# Varying a minibinder against an Agenet domain-containing protein

The target is an Agenet domain-containing protein, possibly just one domain of it. Its binding site combines a stretch of strands, bearing both nonpolar and polar side chains, with a neighboring loop.

Target sequence: MTGFEPDTELVSRLSLPSHVVVLVDGRWYRGWLIGREHEETGWTGTVQYEGDDGTERTERLPANRIALPESHRPTERAS

Starting design, a helical minibinder of 76 residues: RREIIRLGEEIERVESDEEYERLARELLRLIMEALREAARAGAGEAEMAEINRLVGRTVRKIMRARERLARARAAQ

Structure prediction before any mutation:
Amino acid sequence: MTGFEPDTELVSRLSLPSHVVVLVDGRWYRGWLIGREHEETGWTGTVQYEGDDGTERTERLPANRIALPESHRPTERAS
Amino acid sequence: RREIIRLGEEIERVESDEEYERLARELLRLIMEALREAARAGAGEAEMAEINRLVGRTVRKIMRARERLARARAAQ
Repeated sequence: MTGFEPDTELVSRLSLPSHVVVLVDGRWYRGWLIGREHEETGWTGTVQYEGDDGTERTERLPANRIALPESHRPTERAS
Repeated sequence: RREIIRLGEEIERVESDEEYERLARELLRLIMEALREAARAGAGEAEMAEINRLVGRTVRKIMRARERLARARAAQ
């Protein structure tokens, strides 16, 4: 199942921190929204997640790469 | 970093929603500041990994505290 509904204002209304899923390098990871900024192109979120190798990572992503975990099932487990 | 660790211990014991919100906001401010400062200073790979681990631990403490307070409210 790959249903995704972009909500470009989700980042602006989530409490911090919040469980999210984030799209990085074509894969969805579970993580946490820990910060946000309003930029000229829209909202940007700072997210903390764990990479495939177990490395803790922090990245700034545009809002369309950030979604709620319950509205999105990670598909990376289905190879 | 010492402040992040100290406030993380405080938020694990917090009992009011108001103090939780204050502590969570301050912890997030501090971890965002630590991340920006490390980036500005050109921190090496090992230092960034340590900071990212501290950030992950801190976020988990915040979330556990939020859930603990929510469960306490539901039990009333």

All structures and binding outcomes here are computed, not measured.

On the binder's second helix, L28 rests against target L16 and I34, M32 against target I34, G35 and T46, and L35 against target T58. On its third helix, N52 and V55 meet the polar area around target Q48 and T58, while V59, I62 and M63 together cover target P17, W32 and I34. Binder R60 forms a salt bridge with target E56.

Each step makes one mutation in the incumbent, the best binder design so far.

## 1. Position 28, L to F

Changing L to F at position 28 is predicted to be a setback. The ring keeps leucine's contacts with target L16 and I34 and adds P17. Elsewhere, however, binder M32 loses target I34, binder V55 loses target Q48, and binder V59 loses target P17. The extra bulk may unsettle the wider fit, and L28 stays.

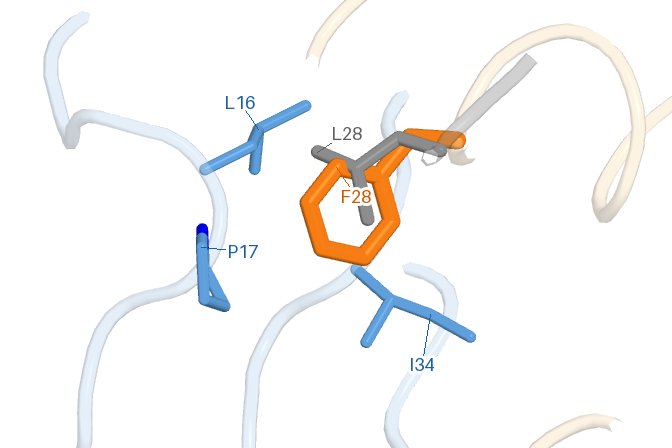
L to F at position 28, with the old side chain in gray, the new one in orange, and target L16, P17 and I34 in blue. These views use one predicted model apiece and draw its polar contacts as dashes; the text follows the consensus of the predictions, so the two can differ.

## 2. Position 35, L to I

The thing to know about L to I at position 35 is that it leaves the modelled interaction about where it was. Both isomers lie against target T58, so this contact seems indifferent to where the side chain branches. The incumbent stands.

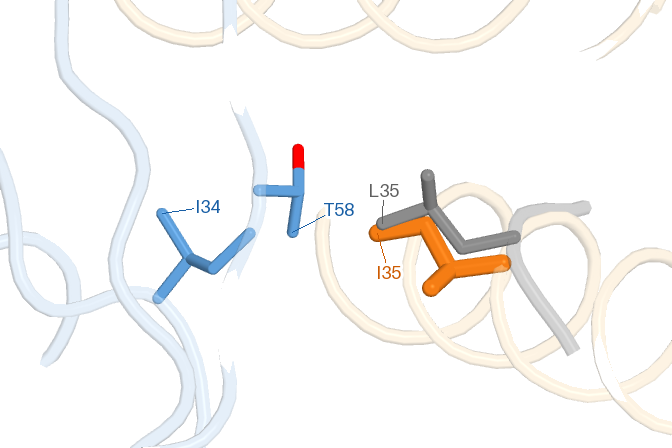
L to I at position 35, with target I34 and T58.

## 3. Position 66, R to L

With R to L at position 66, the predicted complex is about as tight as the incumbent's. Arginine only grazes target S15, and leucine finds no lasting contact, so there is apparently little to lose or gain. The binder keeps R66.

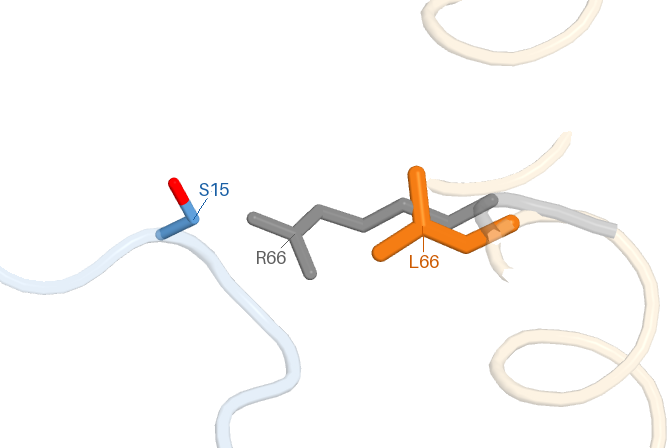
R to L at position 66, with target S15.

## 4. Position 32, M to R

So, M to R at position 32 versus the incumbent: they are predicted to bind about equally. Arginine still lies along target I34 and G35, giving up T46 but adding a hydrogen bond to the I34 backbone. The gain and loss may cancel, and M32 remains.

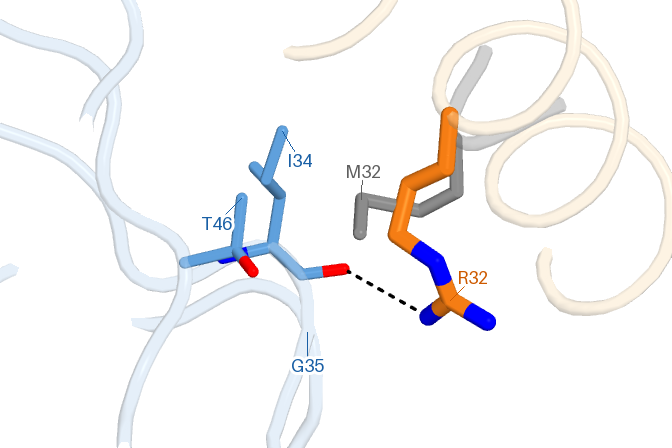
M to R at position 32, with target I34, G35 and T46.

## 5. Position 52, N to W

The expected effect of N to W at position 52 is that binding gets neither stronger nor weaker. Asparagine touches target E56 and R57, hydrogen-bonds to T58 and has a backbone hydrogen bond with Q48. Tryptophan drops those bonds and spreads across E56, R57 and T58. Its broad surface perhaps compensates, but the mutation is not kept.

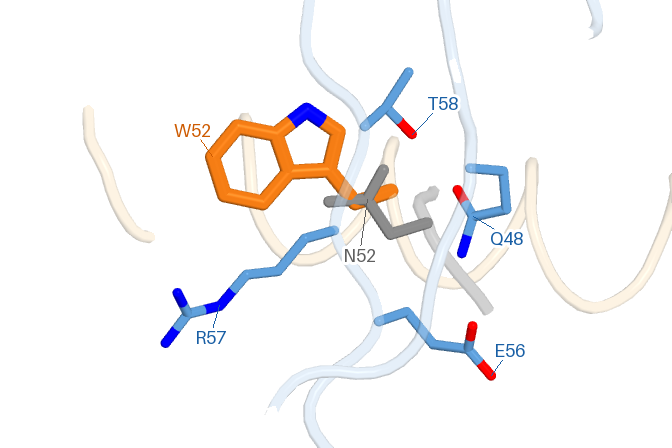
N to W at position 52, with target Q48, E56, R57 and T58.

## 6. Position 52, N to D

Changing N to D at position 52 is a wash in the predictions. Aspartate has nearly the shape of asparagine and preserves both the hydrogen bonds with target Q48 and T58 and the packing against E56 and R57. That likely explains the tie, which leaves N52 in place.

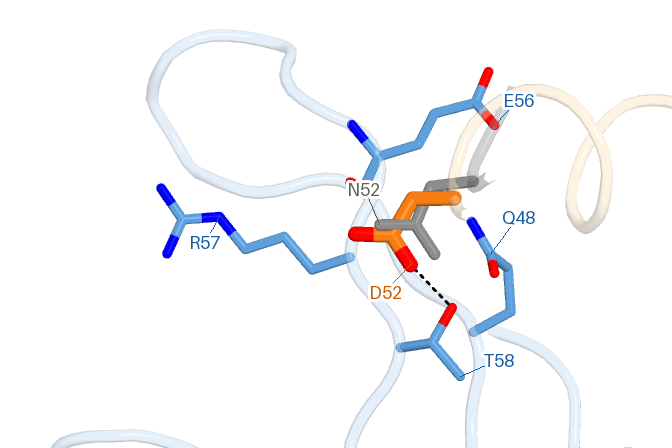
N to D at position 52, with target Q48, E56, R57 and T58.

## 7. Position 39, A to R

The thing to know about A to R at position 39 is that it strengthens the predicted interaction. Alanine, on the second helix, makes no consistent contact, whereas the longer arginine just brushes target T58. Binder L28 also picks up target P17. The benefit may therefore be indirect, since so light a touch explains little. This variant becomes the incumbent.

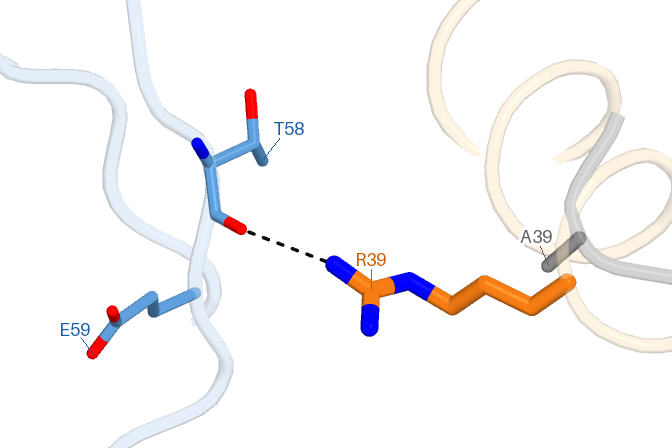
A to R at position 39, with target T58 and E59.

## 8. Position 63, M to V

The complex with the binder bearing M to V at position 63 is predicted to be tighter than with the incumbent. In the incumbent, methionine leans on target P17, while valine meets target W32 instead. A compact, less flexible side chain may sit better against that flat aromatic ring. V63 is carried forward.

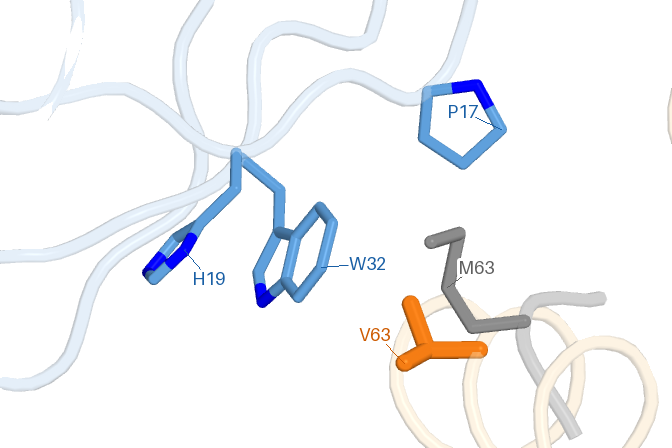
M to V at position 63, with target P17, H19 and W32.

## 9. Position 59, V to Q

So, V to Q at position 59 versus the incumbent: the variant is computed to bind more weakly. Glutamine retains valine's contacts with target W32 and I34 and even adds a hydrogen bond to Q48. Placing a polar amide on this nonpolar patch plausibly costs more than the bond returns. V59 stays.

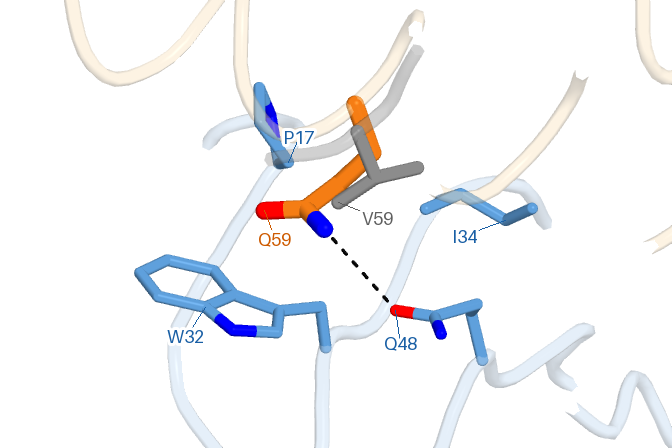
V to Q at position 59, with target P17, W32, I34 and Q48.

## 10. Position 59, V to A

The predicted effect of V to A at position 59 is that binding gets much weaker. Valine nestles against target W32 and I34, but alanine scarcely reaches I34. Together with step 9, this suggests that the position needs both nonpolar character and enough bulk to fill the space. The mutation is dropped.

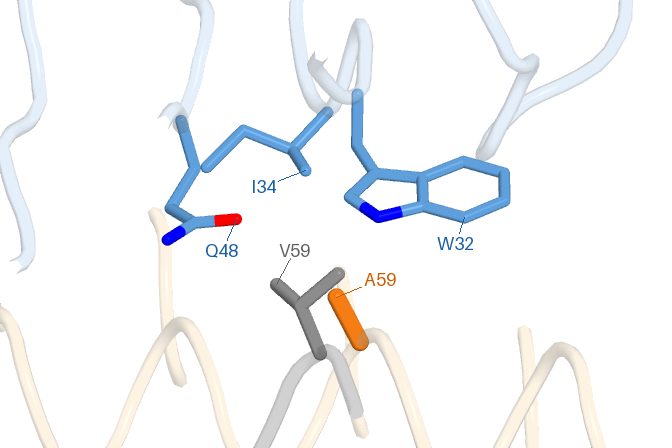
V to A at position 59, with target W32, I34 and Q48.

## 11. Position 35, L to D

Changing L to D at position 35 is expected to be a wash. Leucine's packing against target T58 fades to a faint touch, and binder R36 comes near the similarly charged target R60. Tolerance of both isoleucine and aspartate suggests that this position contributes little. L35 is retained.

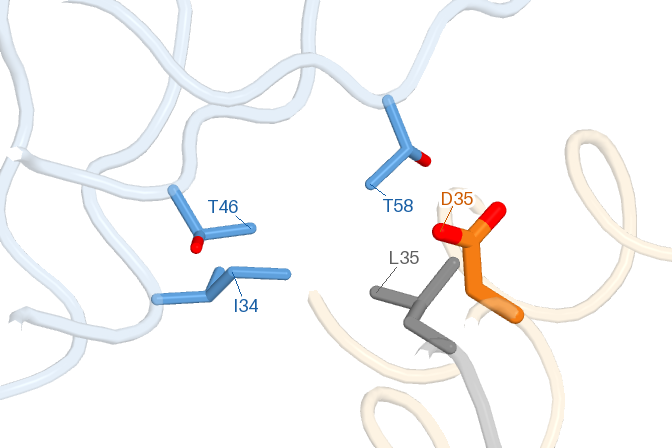
L to D at position 35, with target I34, T46 and T58.

## 12. Position 1, R to M

The thing to know about R to M at position 1 is that it strengthens the computed interaction. This residue sits in a loop at the start of the binder, and neither side chain holds a contact with the target, so the contacts do not explain the gain. M1 joins R39 and V63 in the incumbent.

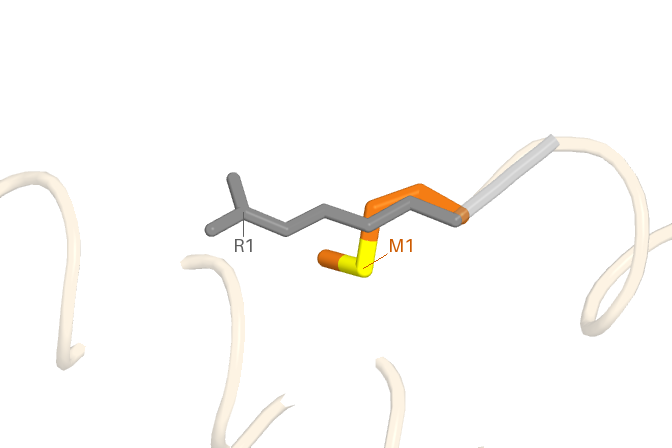
R to M at position 1, with no target residue near enough to draw.

## 13. Position 39, R to K

With R to K at position 39, the modelled complex is about as tight as the incumbent's. Binder R39 now lies near the positive charge of target R60, and lysine does the same. The swap presumably leaves any repulsion unrelieved, and R39 stays.

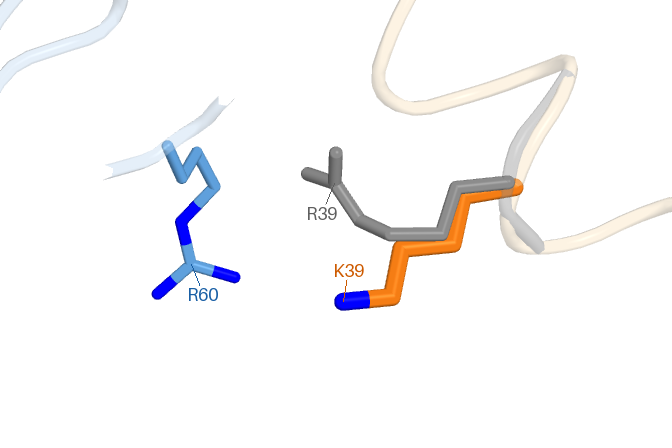
R to K at position 39, with target R60.

## 14. Position 28, L to G

So, L to G at position 28 versus the incumbent: the variant is predicted to bind more weakly. Glycine gives up leucine's hold on target L16 and I34, and binder V59 also loses target I34. Lost packing is the likely cause, perhaps compounded by glycine's tendency to loosen helices. With step 1, this points to a preference for intermediate size, and L28 remains.

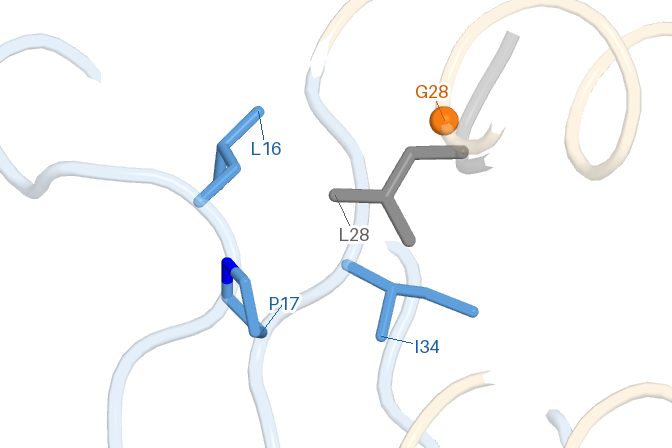
L to G at position 28, with target L16, P17 and I34.

## 15. Position 32, M to L

The expected effect of M to L at position 32 is that binding hardly changes. Methionine here covers target G35 and T46, while leucine covers I34 and T46. As with arginine, one contact seems able to substitute for another. The binder keeps M32.

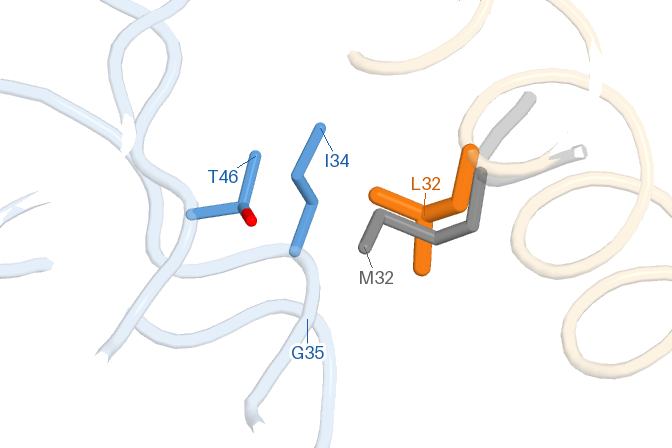
M to L at position 32, with target I34, G35 and T46.

## 16. Position 52, N to D

Changing N to D at position 52, now in the updated incumbent, is predicted to be a wash. Either residue rests against target E56 and R57 and hydrogen-bonds to T58, so the added charge appears to matter little. N52 is retained.

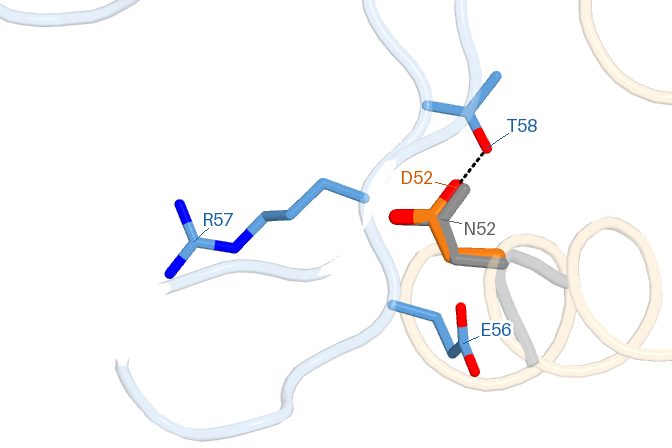
N to D at position 52, with target E56, R57 and T58.

## 17. Position 23, L to I

The thing to know about L to I at position 23 is that it leaves the predicted interaction essentially alone. Neither residue at this second-helix position steadily engages the target, which fits the neutral result. The incumbent stands.

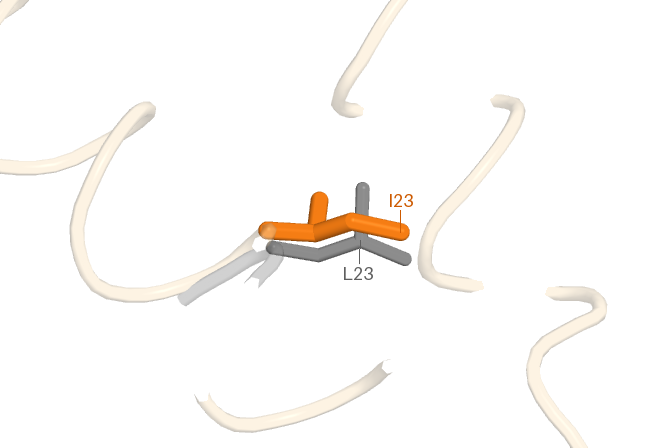
L to I at position 23, with no target residue near enough to draw.

## The final design and what the target wants

The best design carries R to M at position 1, A to R at position 39 and M to V at position 63. It is predicted to bind far better than the start, and its interface is modelled with confidence.

Final sequence: MREIIRLGEEIERVESDEEYERLARELLRLIMEALREARRAGAGEAEMAEINRLVGRTVRKIVRARERLARARAAQ

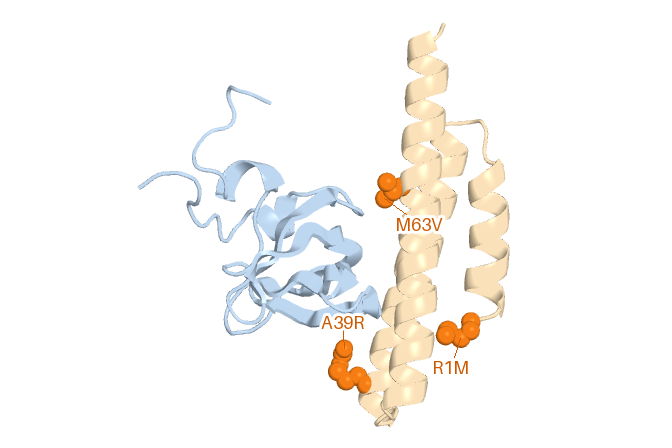
The whole final complex, with the target in pale blue, the binder in pale orange, and side chains that differ from the start as orange spheres.

Above all, the predictions favor well-sized nonpolar side chains against target L16, W32 and I34. Binder L28 and V59 appear to carry the interface, and valine is preferred to methionine at position 63. They argue against phenylalanine or glycine at 28, and against glutamine or especially alanine at 59.

The predictions also favor arginine over alanine at binder position 39, with lysine doing about as well, and methionine over arginine at 1, though neither gain has a clear structural cause. Binder positions 32, 35 and 52 accept varied chemistry without benefit.

In the final model, binder V55 meets target Q48, binder I62 meets target P17, and binder R60 pairs with target E56, but their importance is untested. Binder R66 hydrogen-bonds to the backbone of target P17, a bond absent when that position was varied. Overall, the predictions favor a snug fit on the nonpolar patch over extra bulk or an extra hydrogen bond.